# Minibinder variants against a DUF1330 domain-containing protein

The target is a DUF1330 domain-containing protein from Alphaproteobacteria.

Target sequence: MNVNLTQTEFTQWYGAGNDGNAPTVAQWSEVLARPADKPVTLINFFKLREKARYDDKQDEVSGEDAFGKYAAVSIPTMERVGGKFLFVGPYKGMFLGQDEDWDLVAIGSYPDLQALVALYADEGYREVFHHRTAACERQKVIVCGD

Starting binder sequence: KKKFAIFLSFMLAYLMKHQPEEQQKIIAQQIVDLLEPVAKPGDKNIIKLIEMAKNNDDPKDIVKQATKVLQDYAASS

Predicted structure:
Amino acid sequence: MNVNLTQTEFTQWYGAGNDGNAPTVAQWSEVLARPADKPVTLINFFKLREKARYDDKQDEVSGEDAFGKYAAVSIPTMERVGGKFLFVGPYKGMFLGQDEDWDLVAIGSYPDLQALVALYADEGYREVFHHRTAACERQKVIVCGD
Amino acid sequence: KKKFAIFLSFMLAYLMKHQPEEQQKIIAQQIVDLLEPVAKPGDKNIIKLIEMAKNNDDPKDIVKQATKVLQDYAASS
């Protein structure tokens, strides 16, 4: 278990989360305080840009292309650490509640906290995460328990 | 829409690996439905993925082919 990793190390790698593209210090602290042996479920909502933005500069690469660069590495890494998808599909609107606007929903399950920590600590995952940031106009990730 | 279909097909292939056989068949058809409208005759890797999904090939092999399709597009970007 990567019990020595702290929100400080994750914020050094991913930033402070001020733009909504990475967890904040408080969000890291909350997830890292969860029981180590309980499953973690993440519900991801993505709104993709038409054109990716790297370092706030518009790029000729589409948001979909940028997300694909992230996914080509991140998804195999997720499986390698023991994670798996519970759902993947296009967003189709709200059945109930106020209107929202998304493109893609992905629900990932991790057998324990260590698996989630291992994903975000993985060197290859860290190297490609900026493609996800470049691809997304907006994103939201909800933590759910077992 | 071609690139989105490729990307979603790749994610669906990974979803498929962890599903019961009947759900795997449903997901395989979803991959076919996504890719057939956007495949051109020269898209050899996409066409192969469509054929594999139609044949209900082993999900591990479908994942390998879907990965190849995605990587070809990621590398060309």
């Amino acid at each position: 278990m990567n019990v020595n990793l702290t929100q400080t190390e994750f914020t050094q790698w991913y930033g402070a989360g001020n733009d909504g593209n990475a967890p904040t210090v408080a969000q890291w602290s909350e997830v890292l305080a969860r029981p180590a042996d309980k499953p973690v479920t993440l519900i991801n909502f993505f709104k993709l840009r038409e054109k990716a933005r790297y370092d706030d500069k518009q790029d000729e690469v589409s948001g979909e292309d940028a997300f694909g660069k992230y996914a080509a590495v991140s998804i195999p890494t997720m499986e390698r650490v023991g994670g798996k998808f519970l759902f993947v599909g296009p967003y189709k609107g709200m059945f109930l509640g106020q209107d929202e606007d998304w493109d893609l929903v992905a629900i990932g399950s991790y057998p324990d906290l260590q698996a989630l920590v291992a994903l975000y600590a993985d060197e290859g995952y860290r190297e490609v995460f900026h493609h996800r940031t470049a691809a997304c106009e907006r994103q939201k990730v909800i933590v759910c328990g077992d | 829409k071609k690139k989105f279909a490729i990307f979603l097909s790749f994610m669906l292939a990974y979803l498929m690996k962890h599903q019961p056989e009947e759900q795997q068949k449903i997901i395989a058809q979803q991959i076919v439905d996504l890719l057939e409208p956007v495949a051109k005759p020269g898209d050899k890797n996409i066409i192969k993925l469509i054929e594999m999904a139609k044949n209900n090939d082993d999900p591990k092999d479908i994942v390998k082919q879907a990965t190849k399709v995605l990587q070809d597009y990621a590398a060309s970007s």

All structures and binding effects described here are computed, not measured.

## The binder's first helix and the target surface beneath it

Q: In round 1, binder Met11 rests against target Ile75, Phe85, Val88 and Leu104, and binder Tyr14 against target Ile75, Pro76, Glu79 and Phe85. Is p.Met11Lys/p.Tyr14Phe expected to increase affinity?

A: No; a decrease is expected, and the start remains the working design. The variant cannot be placed reliably on the target. Burying lysine's charge among nonpolar residues is a plausible cause, though losing the tyrosine hydroxyl may contribute.

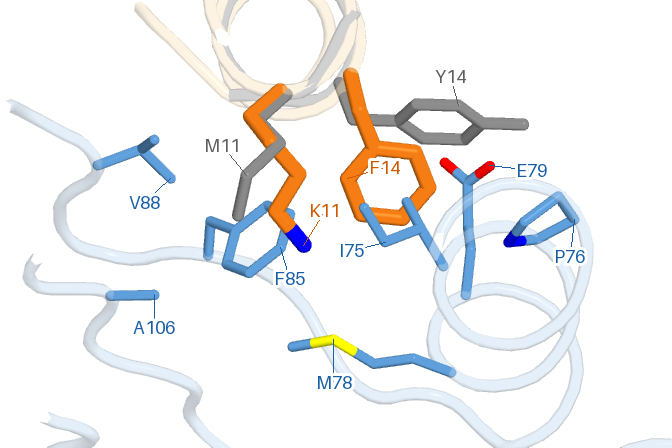
p.Met11Lys/p.Tyr14Phe laid onto the working design's pose, with old side chains gray, new ones orange and target residues, including Ile75, Glu79 and Phe85, blue. Only one of the repeated predictions is pictured each time, with dashes for its possible hydrogen bonds; the text goes by what most predictions agree on, which may be fewer bonds.

Q: Round 2 changes only binder Met11, in that same nonpolar patch. Would p.Met11Leu be predicted to give a better binder?

A: No, a worse one is predicted, with no dependable bound structure. Leucine is also hydrophobic, so the patch may need methionine's longer, unbranched shape.

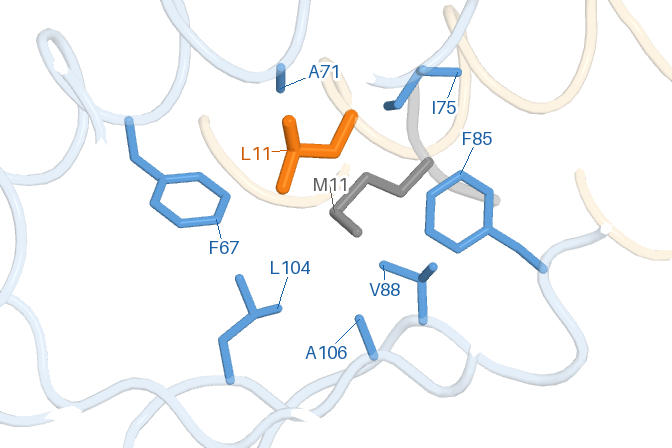
p.Met11Leu among target Phe67, Ile75, Phe85, Val88 and Leu104.

Q: Binder Leu8 lies on target strand residues Gly89 and Pro90. What's the likely effect of p.Leu8Trp in round 3?

A: A loss in binding is predicted. The new contacts are uncertain, but tryptophan may be too bulky where the helix approaches the strand.

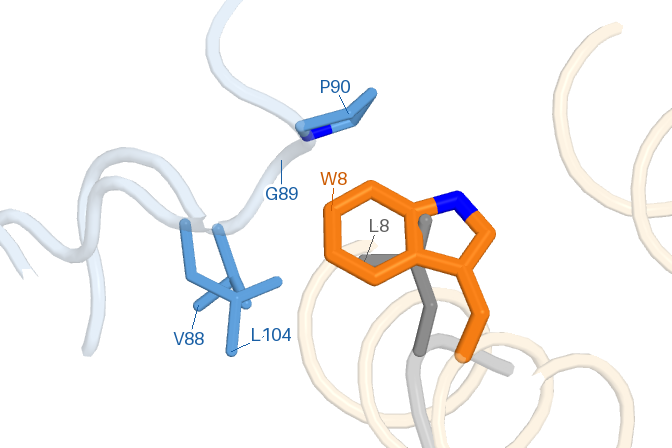
p.Leu8Trp beside target Val88, Gly89, Pro90 and Leu104.

Q: Binder Phe10 covers target Ala71, Ala72 and Ile75, while binder Ser77 grazes target Asp65. Is round 4's p.Phe10Pro/p.Ser77Asp modelled as a poorer binder than the working design?

A: Yes, it is modelled as poorer, and its placement is unclear. Proline removes the aromatic ring and tends to disrupt helices, while aspartate could repel target Asp65. Either might be responsible.

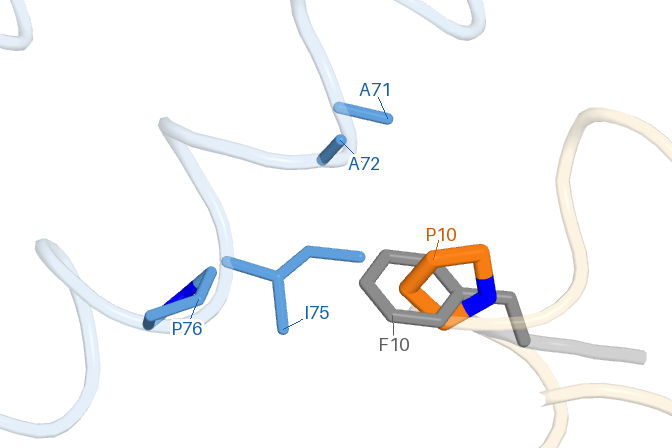
p.Phe10Pro opposite target Ala71, Ala72, Ile75 and Pro76.

Q: Round 5 returns to binder Met11, between target Ile75 and the strands carrying Phe85, Val88 and Leu104. Is p.Met11Ile expected to raise affinity?

A: No; a decrease is expected, with no reliable binding geometry. Isoleucine branches next to the backbone and has less reach than methionine. Together with round 2, this suggests that nonpolar character alone is insufficient here.

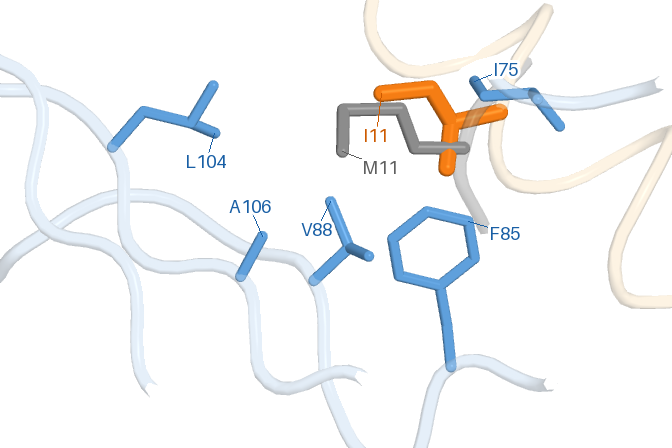
p.Met11Ile with target Ile75, Phe85, Val88 and Leu104.

Q: In round 6, binder Phe10 and Tyr14 share target Ile75, with the tyrosine also reaching target Pro76, Glu79 and Phe85. Would p.Phe10Tyr/p.Tyr14Lys be expected to give a better binder?

A: No, a worse binder is expected, and its contacts are unresolved. A hydroxyl near the target's alanines or the missing ring at binder position 14 could account for it.

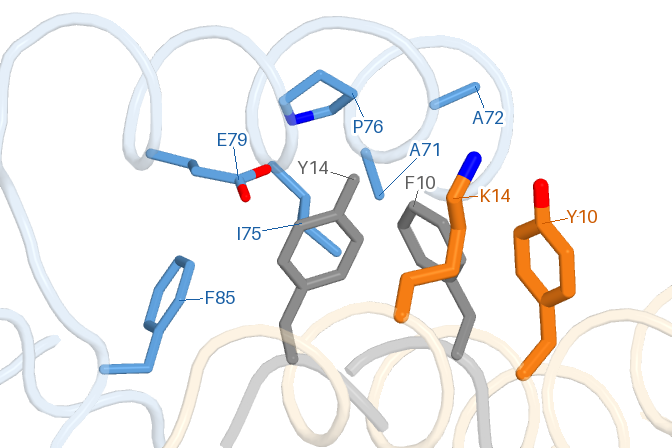
p.Phe10Tyr/p.Tyr14Lys along target Ala71, Ala72, Ile75, Glu79 and Phe85.

Q: Round 7 alters binder Tyr14 alone, where it meets target Ile75, Pro76, Glu79 and Phe85. What's the likely effect of p.Tyr14Lys?

A: The prediction is a loss in binding, without a trustworthy pose. Lysine could in principle pair with target Glu79, but that apparently cannot replace a broad ring against the nonpolar neighbours.

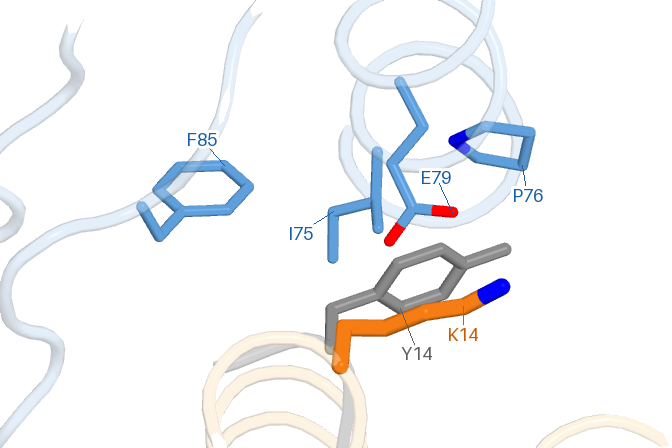
p.Tyr14Lys near target Ile75, Pro76, Glu79 and Phe85.

## The target's acidic patch and its strands

Q: Binder Lys3 forms a salt bridge with target Asp65, and binder Phe4 meets target Glu64 through packing and a backbone hydrogen bond. Is round 8's p.Lys3Thr/p.Phe4Asp predicted to be a poorer binder?

A: Yes, poorer binding is predicted. No convincing complex emerges, but removing a positive charge and adding a negative one probably suits this acidic patch badly.

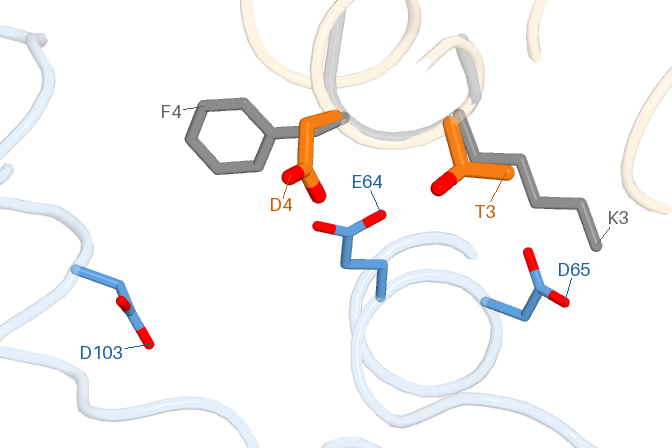
p.Lys3Thr/p.Phe4Asp laid onto the working design's pose, near target Glu64, Asp65 and Asp103.

Q: Binder Met11 occupies the nonpolar patch around target Phe85, and binder Leu15 contacts target Phe85 and Leu86. Is p.Met11Ile/p.Leu15Met expected to increase affinity in round 9?

A: No; a decrease is expected, with the bound arrangement left uncertain. Since p.Met11Ile is unfavorable alone, this says little about methionine at binder position 15, except that it does not rescue the variant.

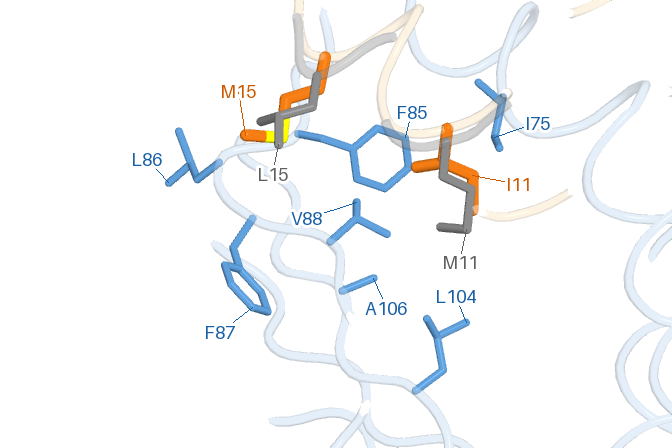
p.Met11Ile/p.Leu15Met against target Ile75, Phe85, Leu86 and Val88.

Q: Round 10 changes only binder Phe4, which leans on target Glu64. Would p.Phe4Asp give a better predicted binder?

A: No, it is predicted to be worse, even with binder Lys3 intact. Its contacts cannot be assigned, but lost packing and repulsion from target Glu64 are both reasonable explanations.

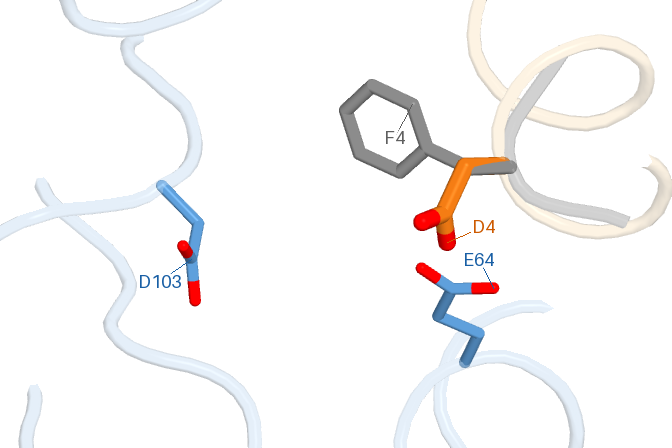
p.Phe4Asp overlaid on the working design's pose, with target Glu64 and Asp103.

## The binder's fourth helix and the flanks of the interface

Q: Binder Gln19 only brushes target Phe85, while binder Leu70 sits on target Ala72. What's the likely effect of p.Gln19Leu/p.Leu70Tyr in round 11?

A: A loss in binding is computed, with no settled pose. Tyrosine may crowd the target helix, but its effect cannot be separated from that of putting leucine in a binder loop.

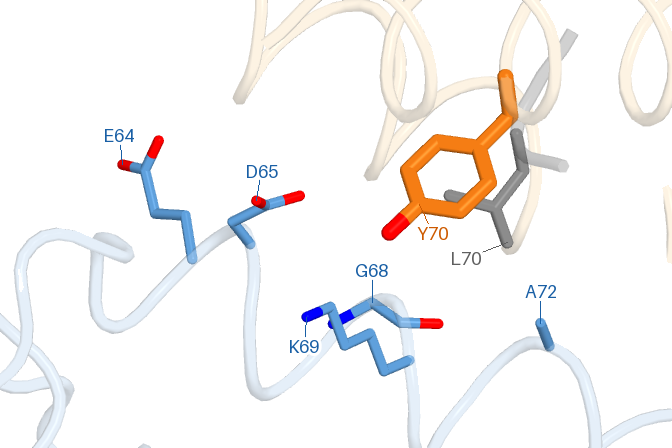
p.Leu70Tyr facing target Gly68, Lys69 and Ala72.

Q: In round 12, binder Phe4 contacts target Glu64 and binder Leu70 contacts target Ala72. Is p.Phe4Asp/p.Leu70Phe modelled as a poorer binder than the working design?

A: Yes, it is modelled as poorer, and where it sits is doubtful. The aspartate could explain this by itself, as round 10 shows, so phenylalanine at binder position 70 is hard to judge.

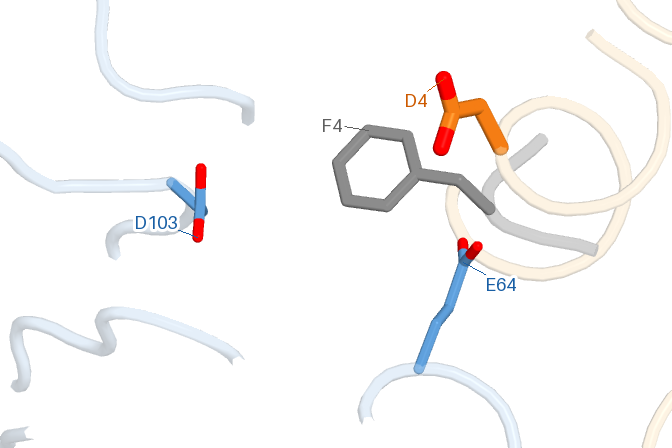
p.Phe4Asp next to target Glu64 and Asp103.

Q: Binder Leu8 rests on target Gly89 and Pro90, and binder Leu12 lightly touches target Val88. Is round 13's p.Leu8Ser/p.Leu12Trp expected to increase affinity?

A: No; a decrease is expected, so the working design is still the starting sequence. The new contacts are unknown. Serine may give up useful nonpolar surface, or tryptophan may fit poorly beside the strand.

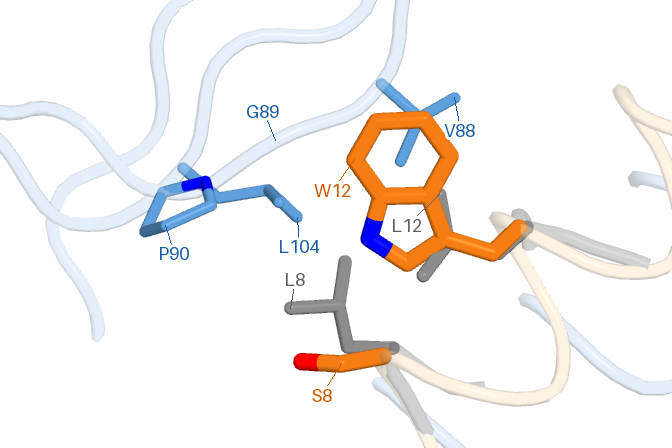
p.Leu8Ser/p.Leu12Trp laid onto the working design's pose, beside target Val88, Gly89 and Pro90.

Q: Binder Ala74, on the fourth helix, has no consistent contact with the target. Would p.Ala74Leu be predicted to give a better binder in round 14?

A: Yes, a far better binder is predicted, and it becomes the working design. Binder Leu74 packs against target Gly68 and Lys69. Glycine leaves room on the target helix, and leucine probably fills a gap that alanine is too short to span, adding support outside the binder's first helix.

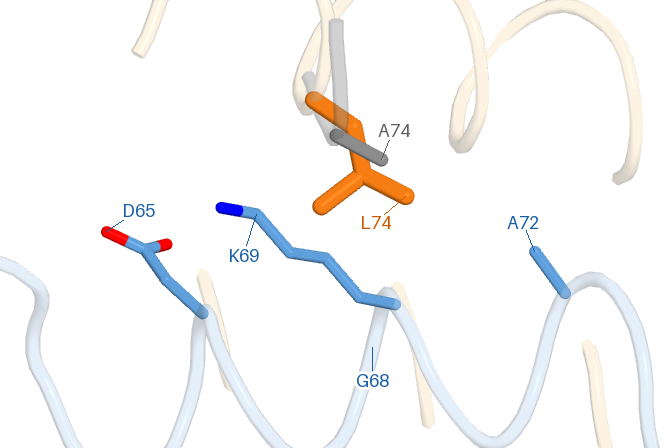
p.Ala74Leu opposite target Asp65, Gly68, Lys69 and Ala72.

Q: Binder Leu12 now packs against target Val88, and binder Lys17 makes a salt bridge with target Glu79. What's the likely effect of p.Leu12Lys/p.Lys17Leu in round 15?

A: A gain in binding is predicted, and both substitutions are kept. Binder Lys12 hydrogen-bonds to the backbone of target Val88, which binder Leu8 now also contacts. Binder Leu17 scarcely reaches target Glu79. The added strand contacts may outweigh the lost salt bridge, though neither substitution is tested alone.

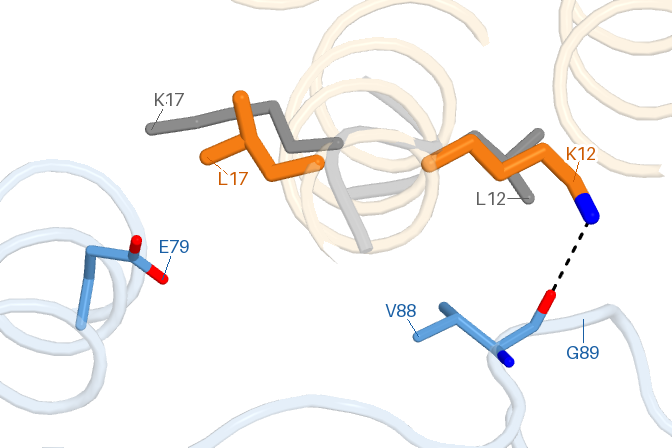
p.Leu12Lys/p.Lys17Leu with target Glu79, Val88 and Gly89.

## The binder's termini and both ends of its first helix

Q: Binder Ser77 makes only glancing contact with target Asp65. Is round 16's p.Ser77Lys predicted to be a poorer binder than the working design?

A: No, an equivalent binder is predicted, and serine stays. Lysine likewise only skims target Asp65. The chain end may be too mobile for opposite charges to form a lasting pair.

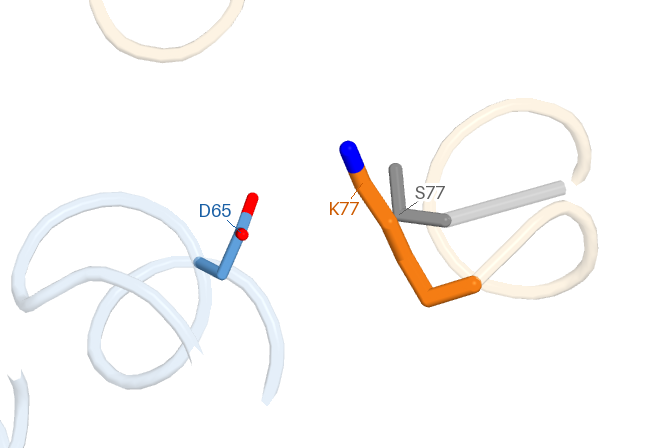
p.Ser77Lys near target Asp65.

Q: Binder Lys1 hardly meets target Glu64, while binder Phe7 lies against target Leu48, Glu64, Phe67 and Gly68. Is p.Lys1Ser/p.Phe7Ile expected to increase affinity in round 17?

A: Yes, an increase is expected, and both substitutions enter the working design. Binder Ser1 hydrogen-bonds to target Glu64, while binder Phe4 loses its backbone bond to that residue. Binder Ile7 retains target Glu64, Phe67 and Gly68 but not Leu48. The gain could come from serine's bond, from a better fit of the compact isoleucine, or from both.

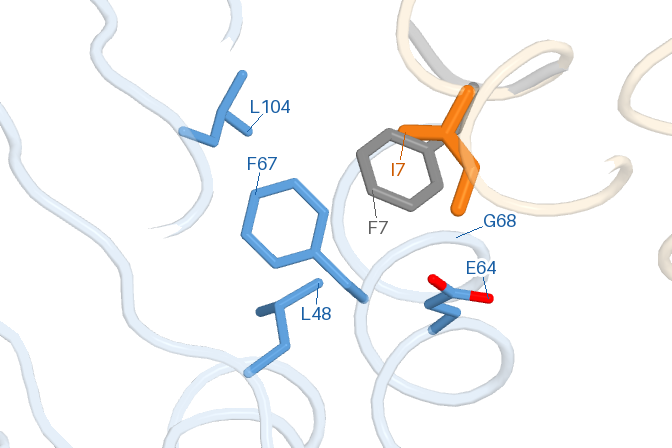
p.Phe7Ile among target Leu48, Glu64, Phe67 and Gly68.

Q: In round 18, binder Ile7 sits against target Glu64, Phe67 and Gly68. Would p.Ile7Ala be expected to give a better binder?

A: No, a worse binder is expected, so isoleucine stays. Binder Ala7 keeps only a faint contact with target Gly68. Binder Phe4 picks up target Leu48 and Glu64, but binder Lys3 loses its packing on target Glu64, and binder Tyr14 loses target Phe85. Alanine probably leaves a hollow that these shifts cannot make up for.

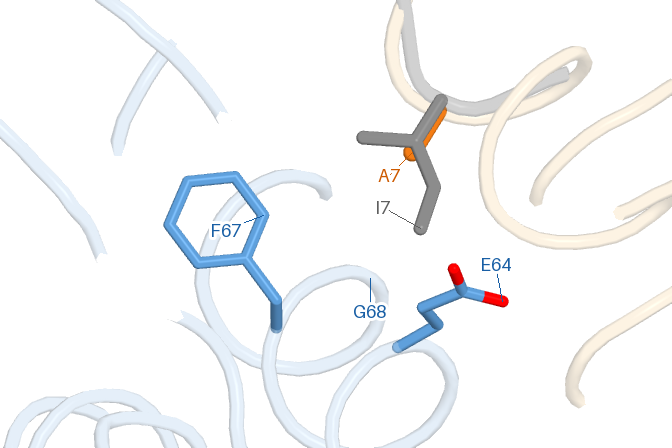
p.Ile7Ala beside target Glu64, Phe67 and Gly68.

Q: Binder Leu15 contacts target Phe85 and Leu86, while binder His18 hydrogen-bonds to target Glu79 and rests on target Lys84. What's the likely effect of p.Leu15Ile/p.His18Lys in round 19?

A: A large loss in binding is predicted, and neither substitution is kept. Binder Ile15 meets target Phe85, Phe87 and Val88, and binder Lys18 forms a salt bridge with target Glu79, but their predecessors' contacts with target Leu86 and Lys84 disappear. Binder Leu8 trades target Pro90 for Gly89 and Leu104, and binder Met11 loses target Phe85 and Leu104. Disturbed central packing probably costs more than the salt bridge returns, though either substitution could be the cause.

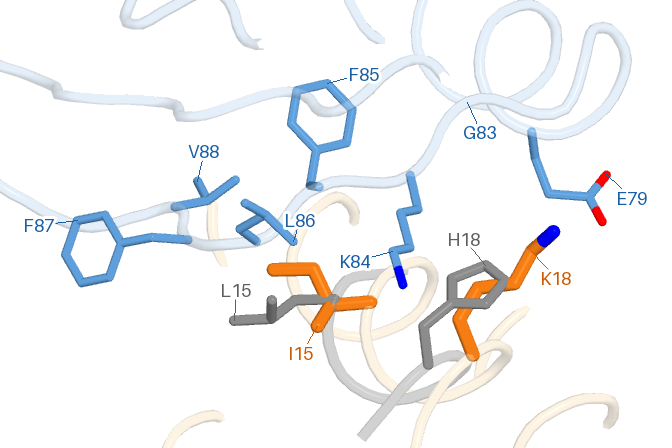
p.Leu15Ile/p.His18Lys along target Glu79, Lys84, Phe85, Leu86, Phe87 and Val88.

## The whole interface

The best design is that of round 17, carrying p.Lys1Ser/p.Phe7Ile/p.Leu12Lys/p.Lys17Leu/p.Ala74Leu. It is predicted to bind far better than the start, and its interface is modelled with confidence.

Final binder sequence: SKKFAIILSFMKAYLMLHQPEEQQKIIAQQIVDLLEPVAKPGDKNIIKLIEMAKNNDDPKDIVKQATKVLQDYLASS

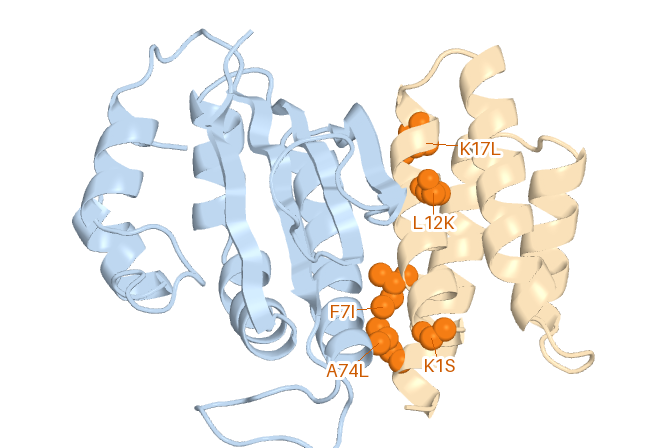
The final complex, with the target pale blue, the binder pale orange and side chains that differ from the start as orange spheres.

The predictions favor a binder helix that lays a closely fitted nonpolar face across the target's helix and strands. At its centre they favor flexible, unbranched Met11 against target Ile75, Phe85, Val88 and Leu104. Around it, the binder has aromatic rings at positions 10 and 14, leucines at 8 and 15, phenylalanine at 4, and a hydrophobic side chain larger than alanine at 7. On the binder's fourth helix, Leu70 covers target Ala72, and Leu74 against target Gly68 and Lys69 gives the clearest predicted gain from a single substitution.

At the rim, the favored design pairs binder Ser1 with target Glu64, binder Lys3 with target Asp65, binder Lys12 with the backbone of target Val88, and binder His18 with target Glu79. The separate value of each is untested.

In the binder, the predictions disfavor leucine or isoleucine at 11, tryptophan at 8, alanine at 7, aspartate at 4 and lysine at 14. They also argue against giving up well-fitted packing for the chance of a salt bridge.